Substitutions in an antibody Fv against a Flavobacteriales T9SS sorting domain protein

The starting design is an antibody Fv whose VH and VL chains sit across strands and loops of a T9SS type A sorting domain-containing protein from a Flavobacteriales bacterium. Every structure and binding outcome described here is a computational prediction, not a measurement.

Target sequence, possibly one domain of the protein: MKRTLPHLLRSVSLLSLLAISAPAFSGSGECKTTANMNVQCSRASALLQIHVGNCKKIGKVVMQITDTQGRVLYREEGKAMTGELVRRLDKGVFPRGTHTLTVVAKDFAITQRFTIE

Starting design: VH: EVQLQESGPSLVKPSQTLSLTCSVTGDSIEYYPSSWIRKFPGNKLEYMGYIFYREFTLYHPSLKSRISITRDTSKNQHYLQLSSVTTEDTATYYCANREVFYWGEGTLVTVSA VL: DIVLTQSPATLSVTPGDSVSLSCRASQSVGDVLHWYQQKSHESPRLLIKYASELQSGIPSRFSGSGSGTDFTLSINSVETEDFGMYFCQQIRIFPYTFGGGTKLEIK

Predicted complex (target, then binder):
């Protein structure tokens, strides 16, 4: 099992200690927006930052990074107790190139590309 | 070389359950999404859903009450069940792996009395 | 659901012409959009991954461009084997969706 269960994903709940509200919906309480994801891969940072927002609790989640050939470079399982998941990964463990990040939860999946320069 | 082959009945009666098998060779299904897609008469494509690592499943909302996608990683197979079919479920059914990178040849399933 | 609108619905050309096919998304899909060719009685054939990456084994006369909501598949110097249906697909956000297709046919 490649890179299963890094401790930081399981500690994403620490962000819930800040009373993080559900991301970016119109405030009615009904969840009408799809999940969203932002991946920051700045040349100025040693970190790949991943932010997933959902108007409902995310729950069980798998994050997977693949190369351009679809080979799995990284996989991690975790649980987000709120509608927000923030993950920071060391860029140095990935080869240079363009990679695909997929985040899969019970009721959504999001895919985004990022490049390690 | 990755190869996918759909198998199952080509004719199903209304109200029955459509059951299809996708047999995969040349790649393990354990760590990648295994998908089902169908093409209706008139060239309309619908992504029905998939099964992923740890048996995570996602289903098209319009099918959620009738669809089940399962797998047996030891046989390297994944399965589609679609219950309570009607003539509107007549389509060519494809399986796909690594989400949508490898496709089977497709199998036409006709729903009629 | 993210709606993908392909235009034109039908494109009639002579072999040797260069063409562009459009796919527009109802909301941003980033670059997570694929292009397929489908000929009669065949399964879809992946041409372009992630808006612009040419799939292995696909002729270099095919190319893709765009991001966000507007995407283009280009075929430089259409060959007789290129006639058929072309579909775009987004896999940015589930449920994944396909465009309605563009039929490329001989003039």
């Amino acid at each position: 099992m490649k890179r299963t269960l890094p401790h930081l994903l399981r500690s994403v709940s620490l962000l819930s200690l800040l009373a993080i509200s559900a991301p970016a919906f119109s405030g009615s309480g009904e969840c009408k927006t799809t999940a969203n994801m932002n991946v920051q891969c700045s040349r100025a940072s040693a970190l790949l930052q991943i932010h997933v927002g959902n108007c409902k609790k995310i729950g069980k989640v798998v994050m997977q990074i693949t190369d351009t050939q679809g080979r799995v470079l990284y996989r991690e399982e975790g649980k987000a107790m709120t509608g927000e998941l923030v993950r920071r990964l060391d860029k140095g463990v990935f080869p240079r190139g363009t990679h695909t990040l997929t985040v899969v939860a019970k009721d959504f999946a999001i895919t985004q590309r990022f490049t390690i320069e | 070389e990755v190869q996918l082959q759909e198998s199952g009945p080509s004719l199903v009666k209304p109200s029955q359950t459509l059951s299809l098998t996708c047999s995969v060779t040349g790649d393990s299904i354990e760590y990648y999404p295994s998908s089902w897609i169908r093409k209706f008469p008139g060239n309309k494509l619908e992504y029905m859903g998939y099964i992923f690592y740890r048996e995570f499943t996602l289903y098209h909302p319009s099918l959620k009450s009738r669809i089940s996608i399962t797998r047996d990683t030891s046989k390297n197979q994944h399965y589609l069940q679609l219950s309570s079919v009607t003539t509107e479920d007549t389509a060519t059914y494809y399986c796909a792996n690594r989400e949508v990178f490898y496709w089977g040849e497709g199998t036409l399933v006709t729903v009629s009395a | 659901d993210i709606v993908l609108t392909q235009s034109p619905a039908t494109l009639s050309v002579t072999p040797g012409d260069s063409v562009s096919l459009s796919c527009r998304a109802s909301q941003s899909v980033g670059d997570v959009l694929h292009w397929y060719q489908q000929k009669s009685h065949e399964s879809p054939r992946l041409l372009i991954k992630y808006a612009s990456e040419l799939q292995s084994g696909i002729p270099s006369r095919f190319s893709g461009s765009g991001s966000g909501t507007d995407f283009t598949l280009s075929i430089n110097s259409v060959e007789t084997e290129d006639f058929g249906m072309y579909f775009c697909q987004q896999i940015r956000i589930f449920p994944y969706t396909f465009g309605g297709g563009t039929k490329l046919e001989i003039k």

Numbering is sequential along each chain. Binder residues are marked VH or VL, and all others belong to the target.

In CDR-H2, VH Phe52, Tyr53 and Phe56 gather around Val62, with VH Arg54 beside Glu77 and VH Leu58 against the Asp107 to Ala109 stretch. CDR-H1 and CDR-H3 reach the loop from Thr68 to Val72. VL covers the strand from Ala109 to Arg113, where CDR-L3 makes backbone hydrogen bonds and VL Glu53 forms a salt bridge with Arg113.

Step 1 makes VH p.Arg54Gly + p.Leu58Val, and predicted binding is weaker. Glycine gives up the salt bridge from VH Arg54 to Glu77. The shorter valine loses the packing of VH Leu58 on Asp107, Phe108 and Ala109, and only grazes Val104. Either loss could be responsible, and the starting design stays.

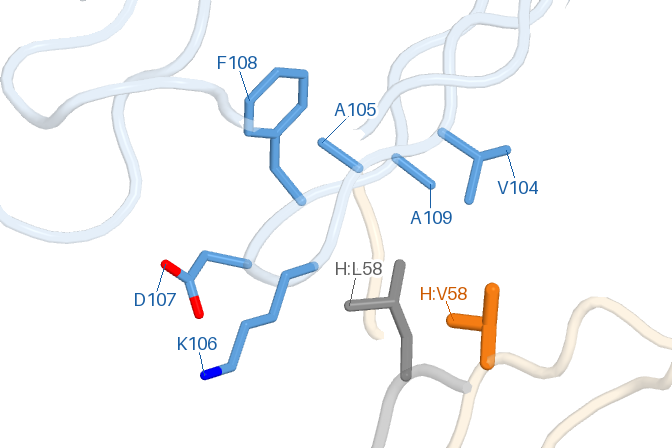
VH p.Leu58Val beside target Val104 and Asp107 to Ala109, with the old side chain gray, the new one orange and target residues blue. Throughout, dashed lines are the polar contacts of just the one model drawn; the text follows the consensus of the predictions, so the two can differ.

In step 2, VL p.Tyr50Trp leaves predicted binding about the same. Both rings lie against Thr100 and Arg113, so the larger indole finds no new partner. It is not kept.

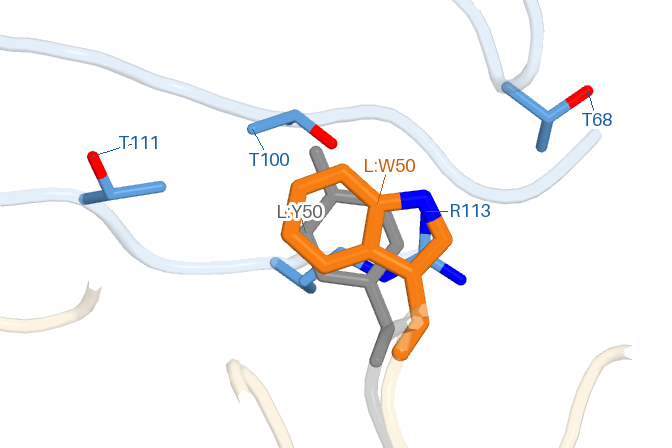
VL p.Tyr50Trp with target Thr100 and Arg113.

Step 3, the framework substitution VL p.Lys49Arg, is computed to be neutral. Arginine donates a hydrogen bond to the Thr68 backbone just as lysine does, and VL Arg92 gains packing on Thr111. Either basic side chain seems to serve, and lysine remains.

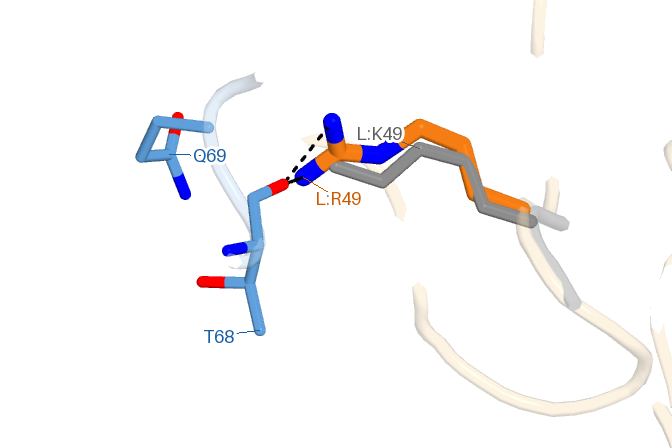
VL p.Lys49Arg near target Thr68 and Gln69.

With VH p.Phe52His in step 4, predicted binding hardly changes. Phenylalanine touches Val62, Gln64 and Val104, while the smaller, more polar histidine holds only Val104. Elsewhere VH Phe101 settles against Gln69, which may offset the loss. Histidine is not adopted.

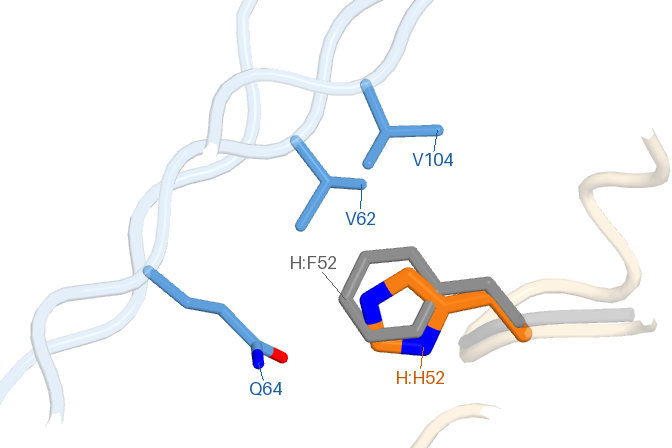
VH p.Phe52His with target Val62, Gln64 and Val104.

Step 5 tries VH p.Arg98Gln, which is expected to bind about as well as the best design so far. The arginine's hydrogen bond to the Gln69 backbone disappears, and glutamine makes no lasting contact. That bond apparently contributes little, though arginine is retained.

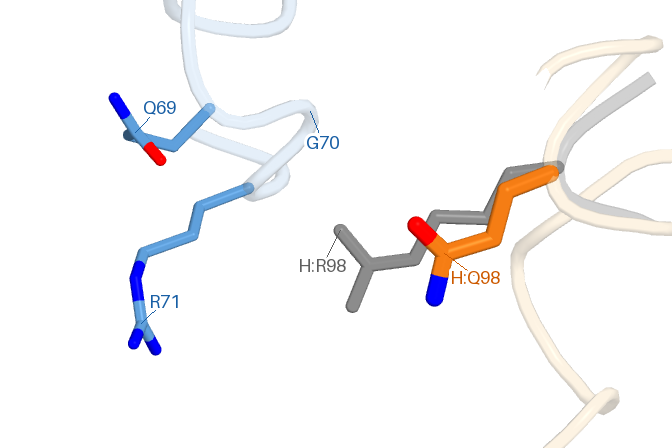
VH p.Arg98Gln beside target Gln69, Gly70 and Arg71.

VH p.Phe56Thr, in step 6, is predicted to impair binding. The phenyl ring spreads over Lys60, Val61, Val62, Val104 and Ala105, whereas threonine merely brushes Val62 and Val104. A small polar side chain is probably a poor cover for this largely nonpolar patch, and it is discarded.

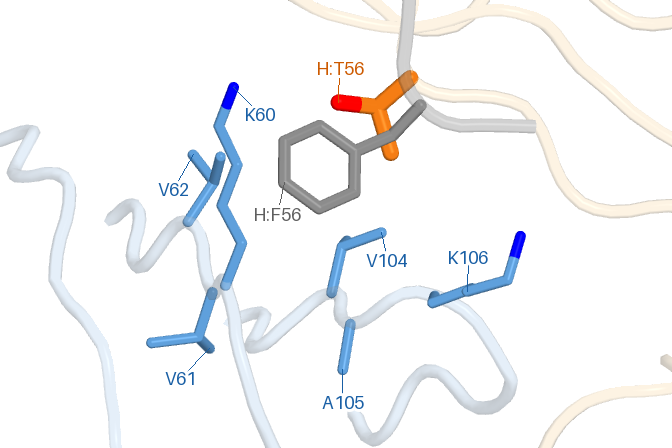
VH p.Phe56Thr with target Lys60 to Val62, Val104 and Ala105.

Step 7 introduces VL p.Ile93Leu, and predicted binding is stronger. Isoleucine rests on Thr34, and leucine keeps that contact while also reaching Ile110. Moving the branch one carbon farther from the backbone seems to bring nonpolar surfaces together at no change in size. This becomes the best design so far.

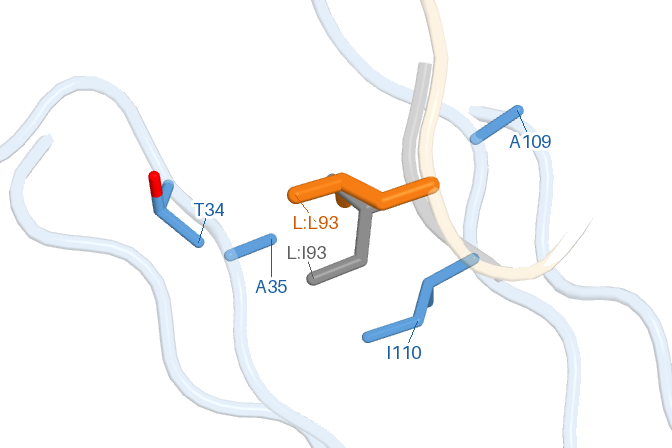
VL p.Ile93Leu with target Thr34 and Ile110.

In step 8, VH p.Glu99Asp + VL p.Gly30Gln is computed to be favorable. VH Glu99 only skims Thr102 and Thr111, and the shorter aspartate has no persistent contact. In CDR-L1, glutamine packs on Gln112 where glycine touched nothing. The added contact is a plausible cause, but neither substitution is tested alone. Both are carried forward.

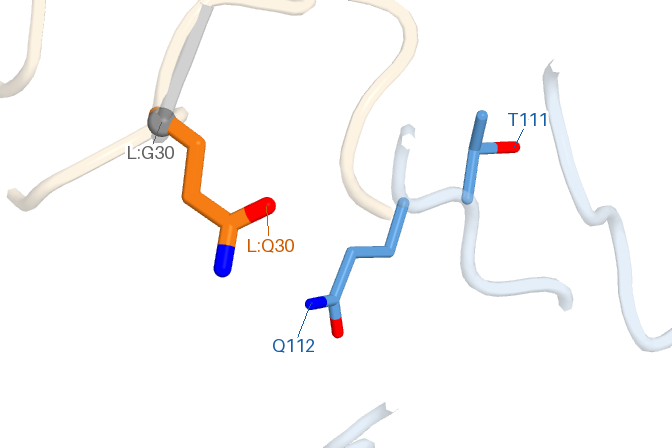
VL p.Gly30Gln near target Thr111 and Gln112.

Step 9, VL p.Ile91Leu, makes little difference to predicted binding. The backbone of VL Ile91 hydrogen-bonds to Thr111, which the leucine scarcely touches. The same exchange that helps at VL position 93 finds no new surface here, so isoleucine stays.

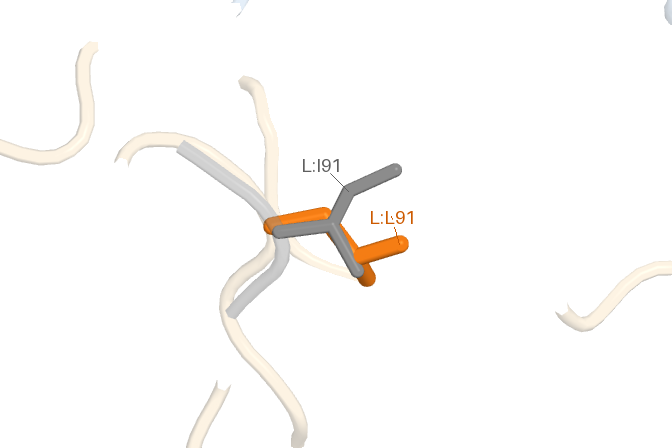
VL p.Ile91Leu, with no target residue close enough to be drawn.

For VH p.Tyr53Phe in step 10, the computed effect is neutral. Removing the hydroxyl removes a hydrogen bond to Glu77, but the ring still lies on Val62, Arg75 and Glu77. The ring therefore appears to matter more than its hydroxyl. Tyrosine is left in place.

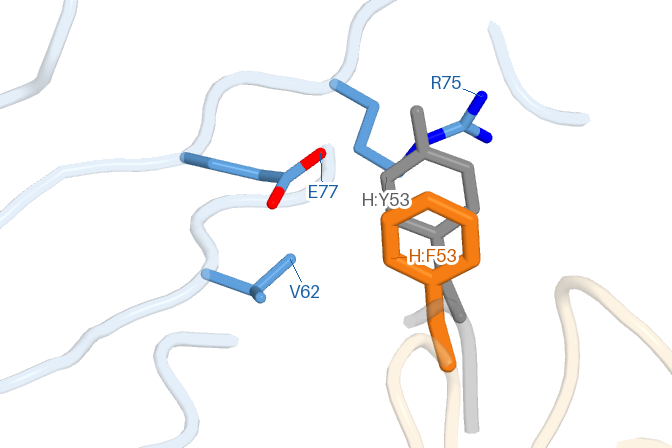
VH p.Tyr53Phe with target Val62, Arg75 and Glu77.

Step 11 makes VL p.Tyr96Ser, and predicted binding holds level. The tyrosine has only a glancing contact with Ala109 and serine has no steady one, while VH Arg98 gains packing on Gly70. This ring seems to add little to the interface, but the substitution is not taken up.

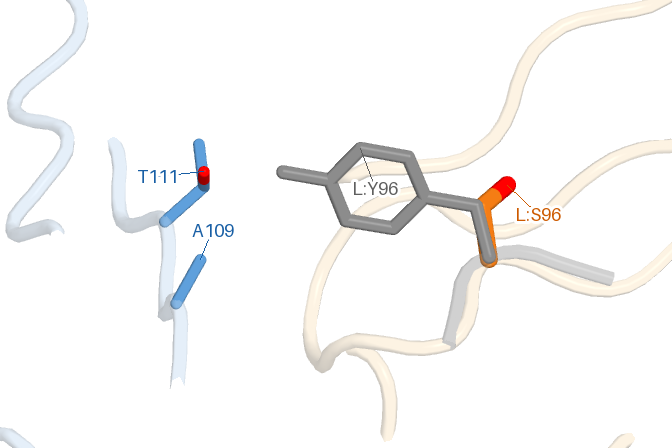
VL p.Tyr96Ser near target Ala109 and Thr111.

In step 12, VH p.Phe52Leu + p.Phe56Tyr is expected to give a weaker binder. VH Leu52 keeps Val104 but loses Val62 and Gln64. VH Tyr56 lies on Val62 and Glu77, leaving Lys60, Val61, Val104 and Ala105. VH Tyr53 also loses Val62, although VH Arg98 gains Gly70. The added hydroxyl may displace the ring and unsettle the cluster, but its effect is not isolated. The pair is dropped.

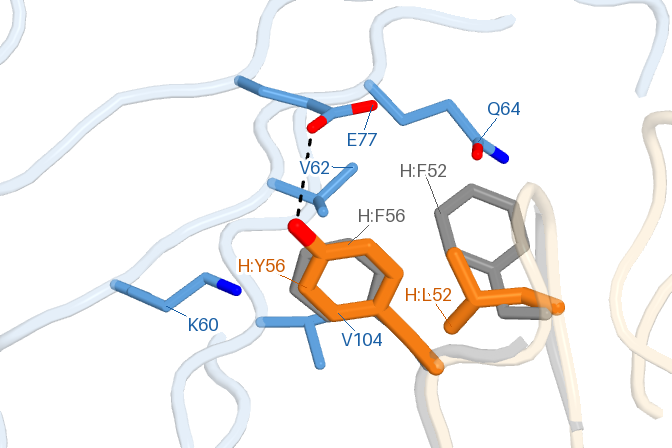
VH p.Phe52Leu + p.Phe56Tyr with target Lys60, Val62, Gln64, Glu77 and Val104, the old binder laid onto the new pose.

VH p.Arg98Leu, in step 13, is computed to be unfavorable. In the best design so far the arginine only brushes Gln69 to Arg71, and leucine makes no stable contact. Nearby, VH Asp27 and Tyr31 engage Arg71 and the VH Glu30 backbone bonds to Arg75. Packing is lost between VH Tyr31 and Arg75, VH Tyr32 and Val72, and VH Arg54 and Glu77. Since glutamine was tolerated, the cost may come from leucine itself rather than the missing charge. It is set aside.

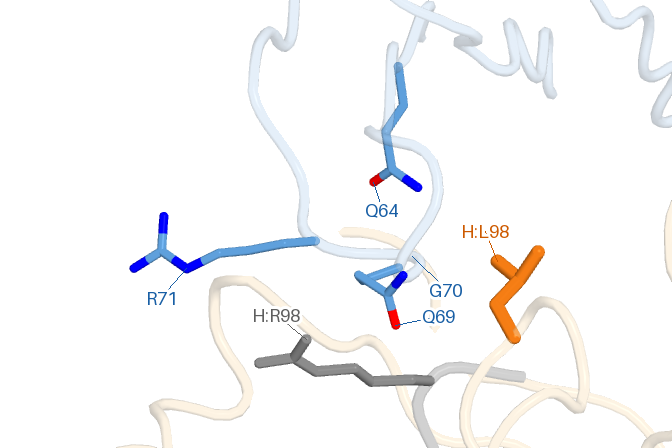
VH p.Arg98Leu near target Gln64 and Gln69 to Arg71.

Step 14 combines VH p.Leu58Arg + p.Arg98Gly, and predicted binding is far weaker. The complex has no reliable pose, so new contacts cannot be read. A long, charged side chain may fit badly where VH Leu58 packed on Asp107 to Ala109, while glycine removes the light touch of VH Arg98 on Gln69 to Arg71. Neither is kept.

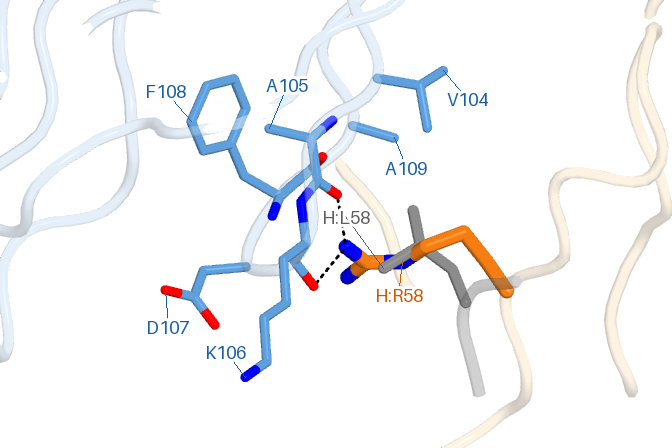
VH p.Leu58Arg with target Val104 to Ala109.

With VH p.Phe52Leu + p.Arg98Gly in step 15, predicted binding is about unchanged. This time leucine retains the phenylalanine's contacts with Val62, Gln64 and Val104, and glycine has no lasting partner. VH Asp27 and Tyr31 engage Arg71, and VH Tyr31 forms a backbone bond with Val72. Packing drops away between VH Tyr31 and Arg75, VH Tyr32 and Val72, and VL Asp31 and Arg113. CDR-H1 shifts much as in step 13, so that shift alone does not explain the leucine's cost there.

The pair is not adopted, but its tolerance points to VH p.Phe56Tyr and VH p.Leu58Arg as the likelier sources of trouble in steps 12 and 14.

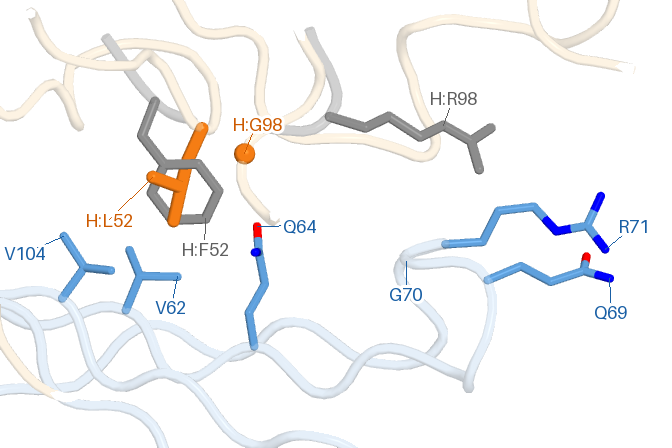
VH p.Phe52Leu + p.Arg98Gly with target Val62, Gln64, Val104 and Gln69 to Arg71.

Step 16, VH p.Phe56Ile, is expected to bind about equally well. Of the broad patch under the phenylalanine, isoleucine keeps only Val62, so the contacts do not explain the tolerance. Set beside threonine and tyrosine, it suggests that a bulky, wholly nonpolar side chain matters more than aromaticity. Phenylalanine stays.

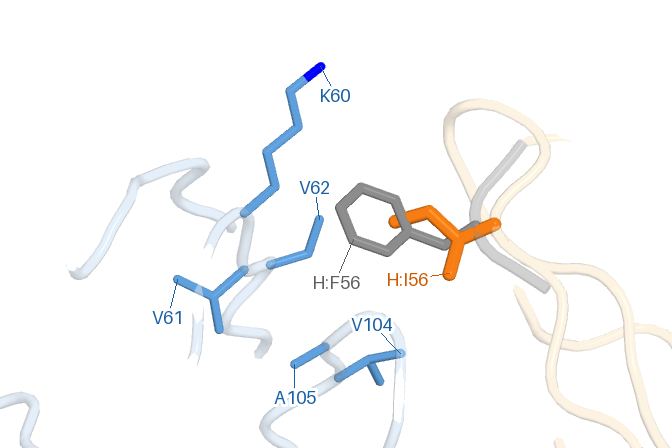
VH p.Phe56Ile with target Lys60 to Val62, Val104 and Ala105.

In step 17, VH p.Tyr50Phe is predicted to improve binding. Tyrosine makes only slight contact with Val104 and Ala109, whereas phenylalanine packs against both. Neither target side chain can hydrogen-bond to a hydroxyl, so removing it probably lets the ring settle closer. This becomes the best design so far.

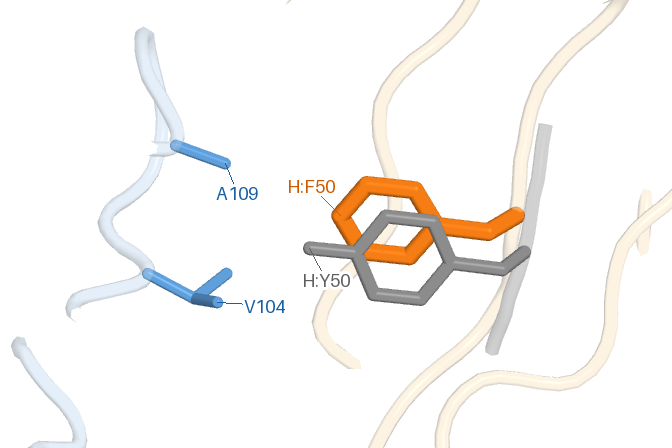
VH p.Tyr50Phe with target Val104 and Ala109.

Step 18 tries VH p.Tyr31Asp, with no clear change in predicted binding. Aspartate preserves the backbone hydrogen bond to Gln64 and the packing on Arg75, and adds a salt bridge with that arginine. VH Arg98 also bonds to the Gln69 backbone. The cost of stripping water from the charges may cancel the gain, and tyrosine remains.

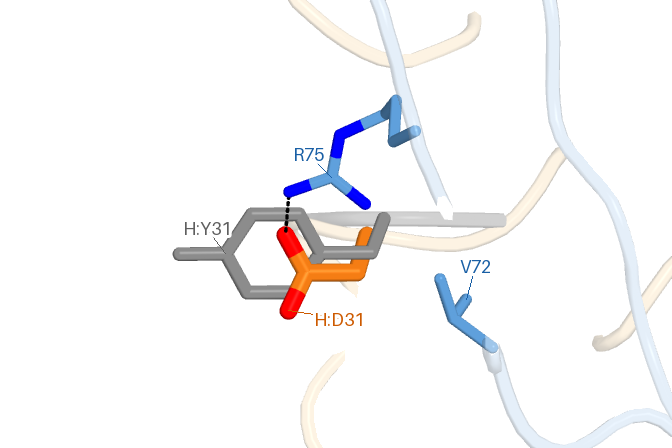
VH p.Tyr31Asp with target Val72 and Arg75.

The best design overall is that of step 17, carrying VH p.Tyr50Phe + p.Glu99Asp and VL p.Gly30Gln + p.Ile93Leu. Its interface is modelled with confidence, and its predicted binding is far stronger than at the start.

Final design: VH: EVQLQESGPSLVKPSQTLSLTCSVTGDSIEYYPSSWIRKFPGNKLEYMGFIFYREFTLYHPSLKSRISITRDTSKNQHYLQLSSVTTEDTATYYCANRDVFYWGEGTLVTVSA VL: DIVLTQSPATLSVTPGDSVSLSCRASQSVQDVLHWYQQKSHESPRLLIKYASELQSGIPSRFSGSGSGTDFTLSINSVETEDFGMYFCQQIRLFPYTFGGGTKLEIK

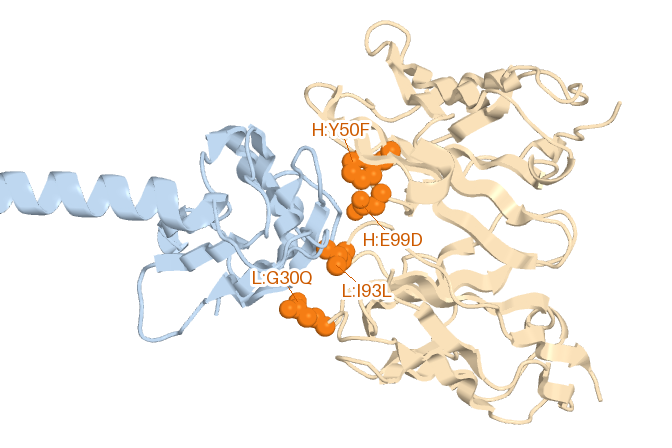
The whole final complex, with the target pale blue, the binder pale orange and side chains that differ from the start as orange spheres.

The predictions favor nonpolar cover for the target surface around Val62, Val104 and Ala109. That means phenylalanine at VH 50, phenylalanine or isoleucine at VH 56, leucine at VH 58 and a ring at VH 53, with more freedom at VH 52. Along the strand from Ala109 to Arg113, they favor leucine at VL 93 against Ile110, beside the backbone hydrogen bonds of VL Arg92 and Phe94. Glutamine at VL 30 against Gln112 is favored together with aspartate at VH 99. The final design also keeps the salt bridges from VH Arg54 to Glu77 and VL Glu53 to Arg113, though neither is tested alone.

The predictions argue against threonine at VH 56 and leucine at VH 98. On the evidence of paired substitutions only, they also discourage tyrosine at VH 56, arginine at VH 58, and shortening VH 54 and 58 together. A larger ring at VL 50 or an extra salt bridge to Arg75 brings no computed gain, and the clearest predicted gains come from small changes that seat a nonpolar side chain more snugly.